Substitutions in a nanobody against an Archaeoglobus ClpX-type ZB domain-containing protein

The target was a ClpX-type ZB domain-containing protein from Archaeoglobus, or possibly one domain of it.

Target sequence: MVKISEIDAKSMWDNTKQDLPAHQRILSEIVFSNAGSHKVCWICGNEKDIFLISSVMDNGKQMQAILCENCLMIQENTGLRVVESEKIE

Starting nanobody (VHH): QVQLVETGGGLVQAGGSLRLSCATSGFTIRGIPMGWYRQAPGKERELVASIVGRDTTVYADSVKGRFTISRDNAKNTISLEMNSLKPDDTAVYYCNIVLLFQPNPGNWGQGTQVTVSS

The two are predicted to dock like this:
């Protein structure tokens, strides 16, 4: 498990945002606005039961995000390709 | 079993309006990033409008000010109001969950055709 004190969520988001494909521009603006606080689900802002995940884009590039359990489940069921996930304490 | 059923398309003259509807089942849309995509002949499917959380909406530049996405959590539906339609808006329109990092969710409905004549 990764402890929350070991994560610089703002720095990780800033680095990941730079590599997002153009089609994700709309979602990235919403997610960044919601994650203005440190360690929250990038999609819904939930602070509990959150995971650091690694996903692979269509071009093979790996990206990281923080998602709560519910958002992760829905994203995976809809086609997000998760190659690694770890719960954040 | 996620299901997505798009309705409301049709033939309309330039400058006209249409309202699309998306019935979803197999999950609850509350709090989930949902969006409208479109695919014109010979082009890749593109995300044109999305809604996240309660009322946060974002639009592609090509439709901003003309299209309005809305969500009815009680009915588990999303809608797209399209005004001031242009021939360039001609496409099959699809709704879906908006994925992080991938442009194409893995489950699509049949879509609804919108044709805008000049």
């Amino acid at each position: 498990m990764v402890k929350i004190s070991e994560i610089d969520a703002k720095s990780m988001w800033d680095n990941t945002k730079q590599d997002l494909p153009a089609h994700q521009r709309i979602l990235s603006e919403i997610v960044f606005s919601n994650a203005g606080s440190h360690k929250v689900c990038w999609i819904c802002g939930n602070e509990k039961d959150i995971f650091l995940i690694s996903s692979v884009m269509d071009n093979g590039k790996q990206m990281q995000a923080i998602l709560c359990e519910n958002c992760l489940m829905i994203q995976e069921n809809t086609g997000l390709r998760v190659v690694e996930s770890e719960k954040i304490e | 079993q996620v299901q997505l059923v798009e309705t409301g398309g049709g033939l309309v003259q330039a400058g006209g309006s249409l309202r699309l509807s998306c019935a979803t089942s197999g999950f609850t849309i509350r709090g989930i990033p949902m969006g409208w995509y479109r695919q014109a002949p010979g082009k890749e499917r593109e995300l044109v409008a999305s809604i996240v959380g309660r009322d946060t909406t974002v639009y592609a530049d090509s439709v901003k000010g003309r299209f309005t996405i809305s969500r009815d959590n009680a009915k588990n539906t999303i809608s797209l109001e399209m005004n001031s339609l242009k021939p360039d808006d001609t496409a099959v329109y699809y709704c879906n969950i908006v994925l992080l990092f991938q442009p194409n969710p893995g489950n699509w409905g049949q879509g609804t055709q919108v044709t805008v004549s000049s």

The site was largely hydrophobic. Target helices supplied I26, L27, I30 and I74, along with polar H23, Q24, Q75 and T78. Strands contributed S55, M57, M63 and L67, and loops added L20, I43 and L80. The binder began with CDR1 against target I43 and I74, CDR2 along the helix bearing L27, and CDR3 covering much of the rest.

Numbering here is sequential along each chain and follows no antibody scheme. All structures and changes in binding were computed, and none was measured. Each mutant was built on and compared with the current lead, initially the starting design.

The first mutant combined S to N at position 50 with F to M at position 101, and its predicted affinity decreased. S50 in CDR2 had made no steady contact, whereas F101 in CDR3 had rested against target L20, S55, M63, Q64 and A65. Flexible methionine may have filled that patch less well than a ring, but the mutant could not be placed reliably, and neither substitution could be singled out.

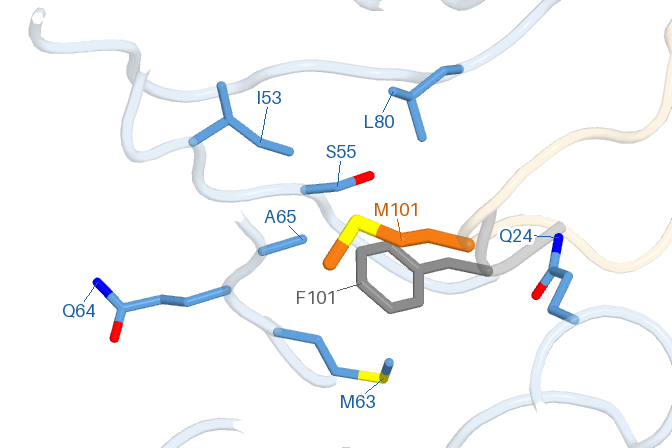
F to M at position 101, with the old side chain gray, the new one orange and target residues, including S55, M63 and A65, blue. Throughout, dashed lines are the polar contacts of just the one model drawn; only those that persist from model to model count as bonds in the text.

Once Y to K at position 59 and Q to L at position 102 were introduced, the modelled interaction weakened. Y59 in CDR2 had only grazed target I26, and Q102 in CDR3 had leaned on target L80. With no trustworthy pose for the mutant, the contacts left the loss unexplained.

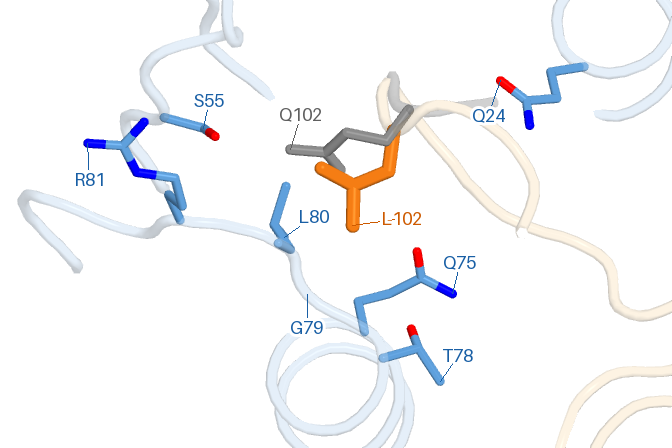
Q to L at position 102, with target Q24, G79 and L80.

Next came Q to I at position 102 and G to D at position 106, both in CDR3: predicted binding worsened. I102 only brushed target G79 and L80, while D106 kept the backbone hydrogen bond to target T78. Binder L100 gained target L20, but binder L99 lost target G79 and L80. Looser packing along that target loop may have been the cost.

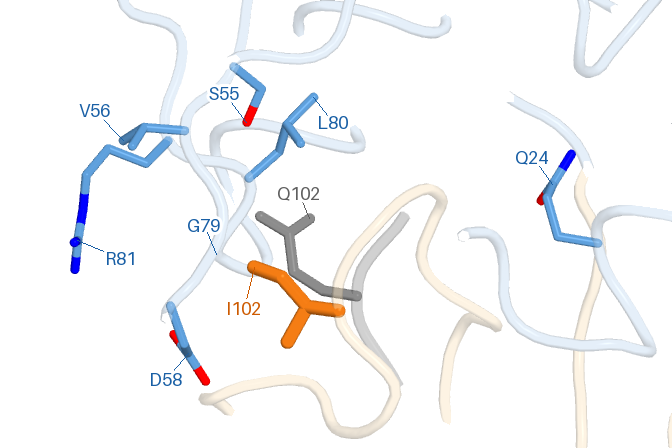
Q to I at position 102, with target G79, L80 and R81.

For the mutant with Y to V at position 59 and I to L at position 97, predicted affinity fell sharply. Y59 had scarcely met target I26, and I97 in CDR3 had sat against target T78. Leucine branches differently from isoleucine and may have fitted poorly, or the tyrosine may have supported the binder's fold. No dependable pose emerged to settle the matter.

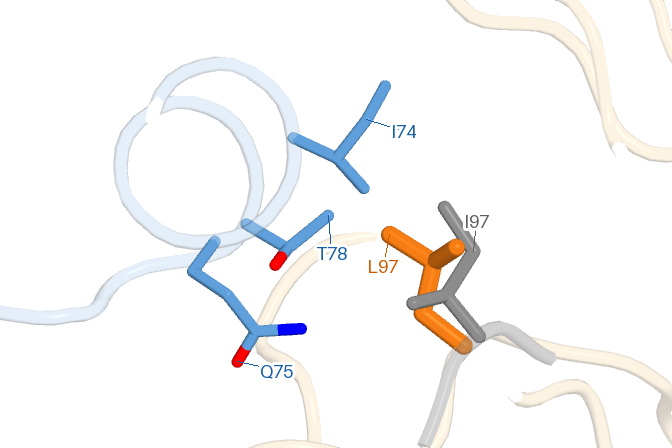
I to L at position 97, with target I74, Q75 and T78.

With I to W at position 32 and L to F at position 100 in place, the computed interaction weakened. I32 in CDR1 had touched target I74, while L100 in CDR3 had met target L67 and hydrogen-bonded through its backbone to target Q75. Either aromatic replacement could have been too bulky, though the mutant's placement was too uncertain to tell.

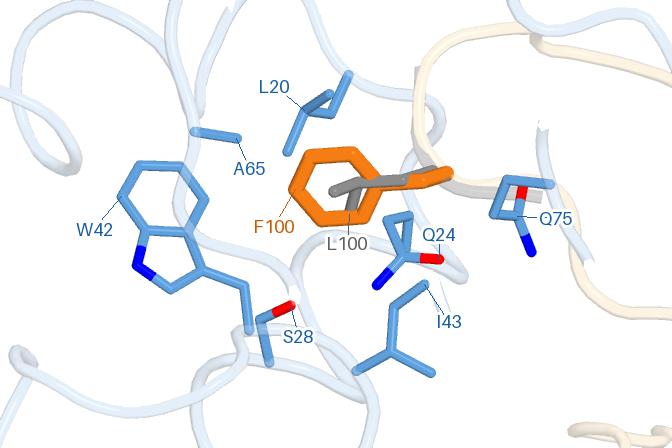
L to F at position 100, with target Q24, I43 and Q75.

The following substitution was P to N at position 103 in CDR3: predicted binding improved. Proline had barely reached target Q24. Asparagine hydrogen-bonded to target S55 and the backbone of V56, and lay against M57. Its amide offered polar groups that proline lacks, and removing the ring may also have let the loop resettle. Elsewhere, binder S50 gained a hydrogen bond to target H23, binder P33 met target C44 and binder I97 met target Q75, while binder L99 lost its packing on target Q75, T78 and G79. This mutant became the current lead.

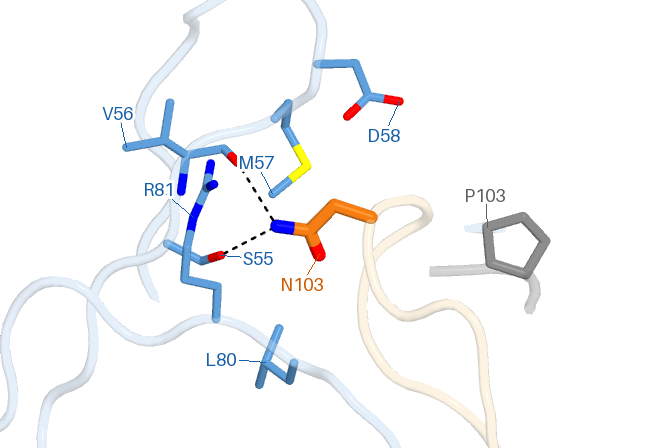
P to N at position 103, with the old binder laid onto the new pose beside target S55, V56 and M57.

The mutant carrying V to T at position 58 and G to W at position 106 showed a large decrease in predicted affinity. V58 in CDR2 had covered target H23 and L27, and G106 had paired backbones with target T78. A hydroxyl in a nonpolar contact or a large ring in place of glycine could each have interfered, but there was no reliable pose to distinguish them.

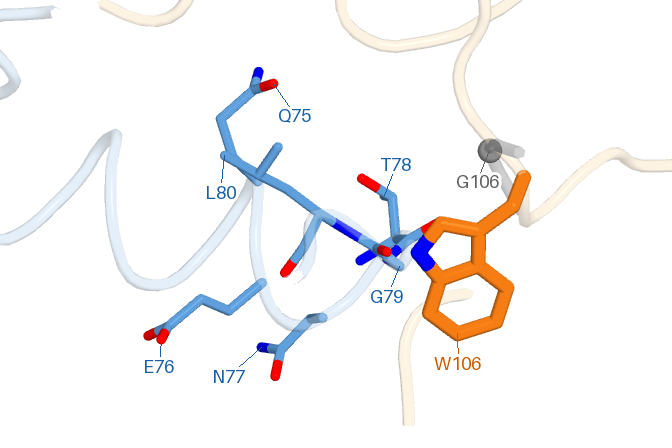
G to W at position 106, with the mutant laid onto the earlier design's pose beside target N77, T78 and G79.

Once V to W at position 52 was introduced in CDR2, the modelled interaction weakened. Tryptophan kept valine's contact with target L27, reached V31 and hydrogen-bonded to the backbone of I43. Binder L99 also recovered its earlier packing. However, binder P33, S50 and I97 lost their recently gained contacts, including the hydrogen bond to target H23. The larger ring probably shifted the binder at a cost greater than its local gains.

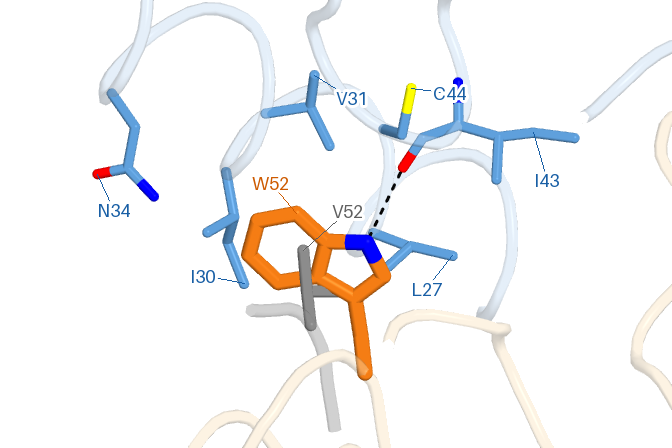
V to W at position 52, with target L27, V31 and I43.

The next pair was V to K at position 58 and G to R at position 106: predicted binding worsened greatly. R106 retained the backbone bond to target T78 and touched G79, but K58 gave up valine's hold on target H23 and L27. Target H23 also lost its packing with binder framework residue L47 and its hydrogen bond with binder S50. A charge at position 58 plausibly disturbed this patch, although the arginine could have contributed.

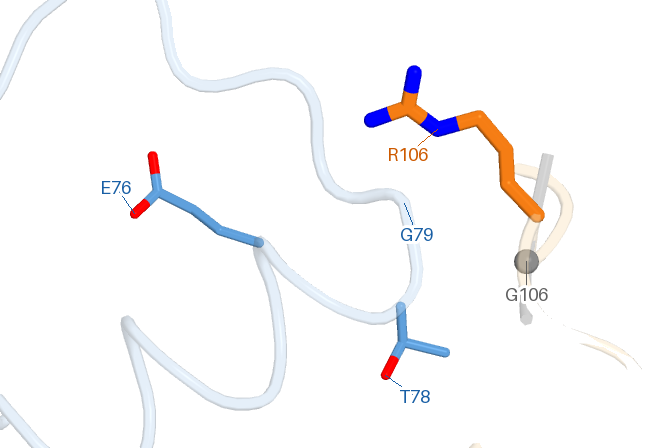
G to R at position 106, with the old binder laid onto the new pose beside target E76, T78 and G79.

For the mutant with P to W at position 33 and T to I at position 56, predicted affinity increased greatly. In CDR1, proline had touched target I43 and C44, whereas tryptophan spanned Q24, L27 and I43, bridging helix and loop. In CDR2, threonine had skimmed target I30 and N34, whereas isoleucine settled against L27 and I30. Both probably buried more hydrophobic surface, though this pair alone could not apportion the gain. Both were carried forward in the current lead.

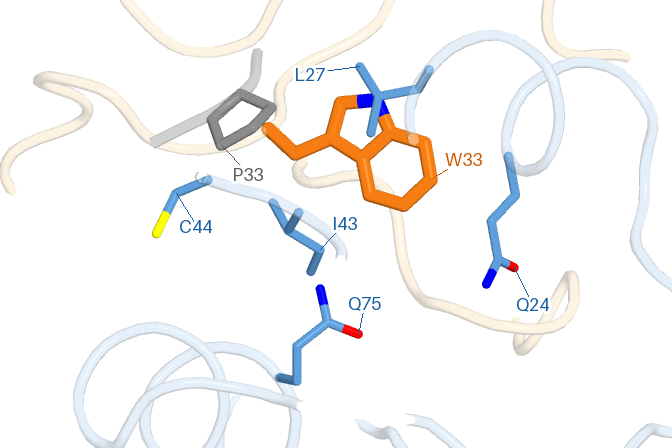
P to W at position 33, with target Q24, L27, I43 and C44.

After Q to K at position 102 and N to P at position 103 went in, the computed interaction weakened. In the current lead, Q102 had come to rest on target P21 and N103 on target L80. K102 only grazed target Q24 and D58, and P103 barely reached D58. The loss agreed with the earlier preference for asparagine over proline, but the lysine confounded the comparison.

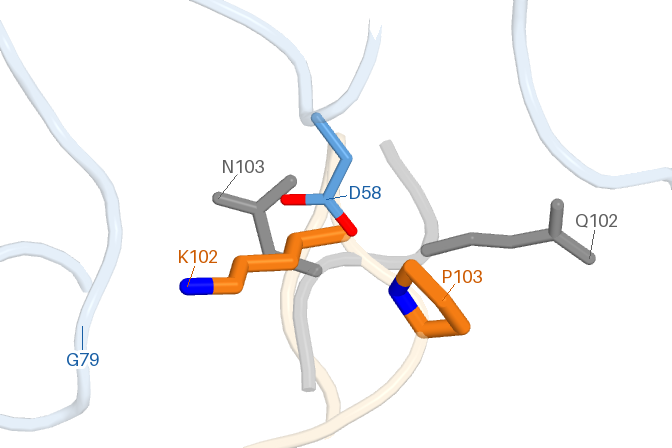
Q to K at position 102 and N to P at position 103, with the old binder laid onto the new pose beside target D58 and G79.

Then came F to L at position 101 with Q to K at position 102: predicted binding became much worse. L101 kept the backbone hydrogen bond to target Q24 and the packing on M57 and M63, but no longer reached L20 or S55. K102 lay against target P21 and M57. Leucine seemed too small to cover the ring's patch, although lysine may have shared responsibility.

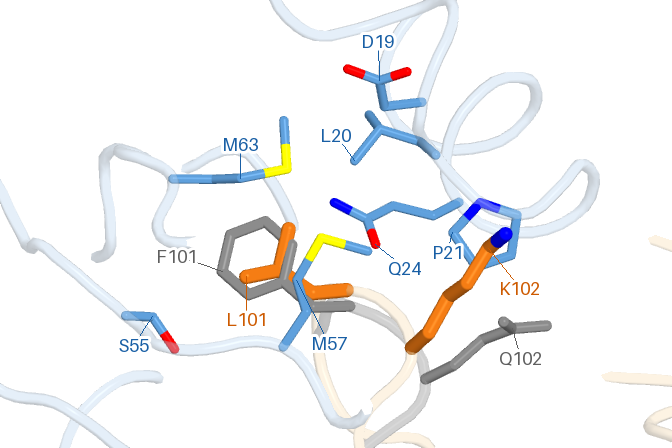
F to L at position 101 and Q to K at position 102, with target L20, P21, S55, M57 and M63.

The mutant reverting W to P at position 33 had far lower predicted affinity. Proline touched target I43 and C44 but not Q24 or L27, and binder V52 lost target I43. Because binder I56 remained, this isolated the tryptophan as a major contributor, probably through its broad coverage of helix and loop.

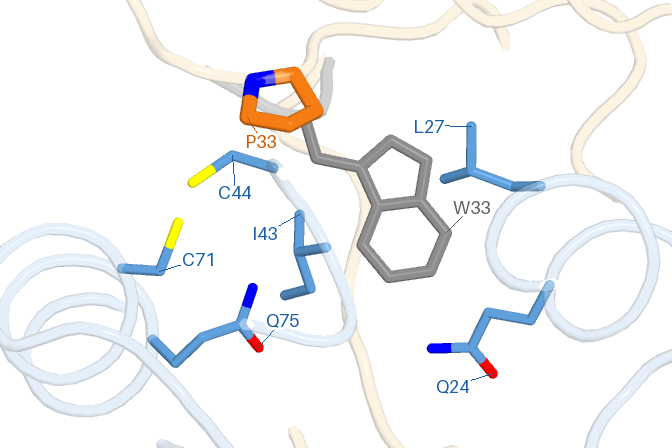
W to P at position 33, with target Q24, L27, I43 and C44.

Once W to P at position 33 was combined with Q to A at position 102, the modelled interaction weakened severely. P33 reached only target I43, and A102 had no lasting contact where glutamine had met target P21. Removing the tryptophan had already caused a large drop by itself, so the effect of alanine remained unclear.

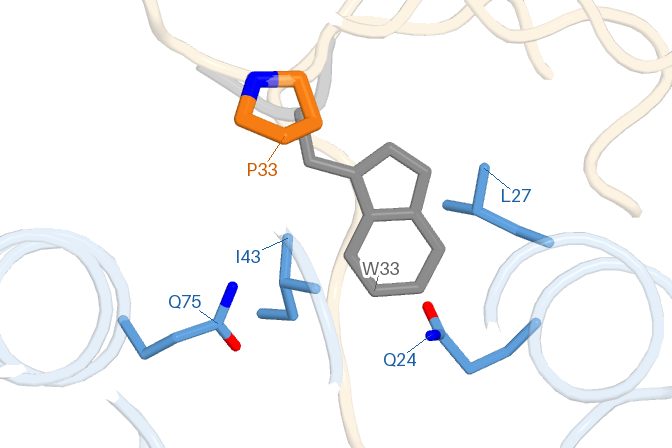
W to P at position 33, with target Q24, L27, I43 and Q75.

The next substitutions were I to V at position 29 and I to V at position 32, both in CDR1: predicted binding improved. Position 29 had no steady target contact before or after, and V32 met target I74 as isoleucine had. Binder V52 lost target I43. These contacts did not explain the gain, and neither substitution was tested alone. Both joined the current lead.

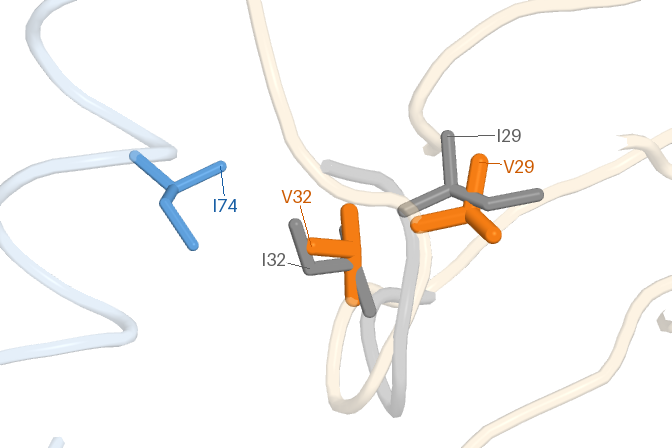
I to V at positions 29 and 32, with target I74.

For the mutant with L to T at position 100, predicted affinity dropped steeply. Leucine had nestled among target Q24, I43, L67 and L80. Threonine kept target Q24 and the backbone bond to Q75, and added another hydrogen bond to Q75, but lost I43, L67 and L80. The polar gain apparently could not repay the lost hydrophobic packing.

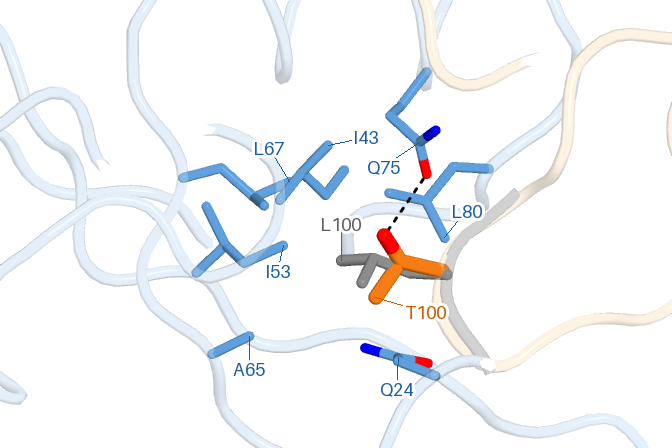
L to T at position 100, with target Q24, I43, L67, Q75 and L80.

The best design overall carried I to V at positions 29 and 32, P to W at position 33, T to I at position 56 and P to N at position 103. It was predicted to bind far better than the start, with a confidently modelled interface.

Final sequence: QVQLVETGGGLVQAGGSLRLSCATSGFTVRGVWMGWYRQAPGKERELVASIVGRDITVYADSVKGRFTISRDNAKNTISLEMNSLKPDDTAVYYCNIVLLFQNNPGNWGQGTQVTVSS

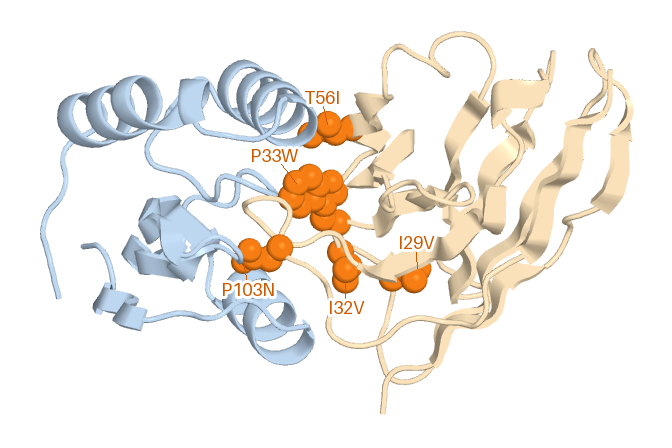
The whole final complex, with the target pale blue, the binder pale orange and side chains that differ from the start as orange spheres.

The predictions favored broad hydrophobic coverage of this target. The clearest cases were tryptophan at binder position 33, across target Q24, L27 and I43, and leucine at 100, against target I43, L67 and L80. Phenylalanine at 101, over target L20, S55, M57 and M63, also appeared preferable, though it was only changed in pairs. Aliphatic side chains at binder positions 52, 56 and 58 lined the target's L27 helix, and those at 32, 97 and 99 lined its I74 to T78 stretch. Hydrogen bonds tied the CDR3 backbone to target Q24, Q75 and T78, and CDR2 to target H23. Asparagine was favored over proline at binder position 103, although its initial hydrogen bonds did not persist.

The predictions disfavored proline at binder position 33, a bulky tryptophan at 52 and a small polar threonine at 100, even though the last two added hydrogen bonds. More tentatively, since the evidence came from paired substitutions, they favored keeping binder Q102 and G106 and avoiding polar or charged side chains at position 58.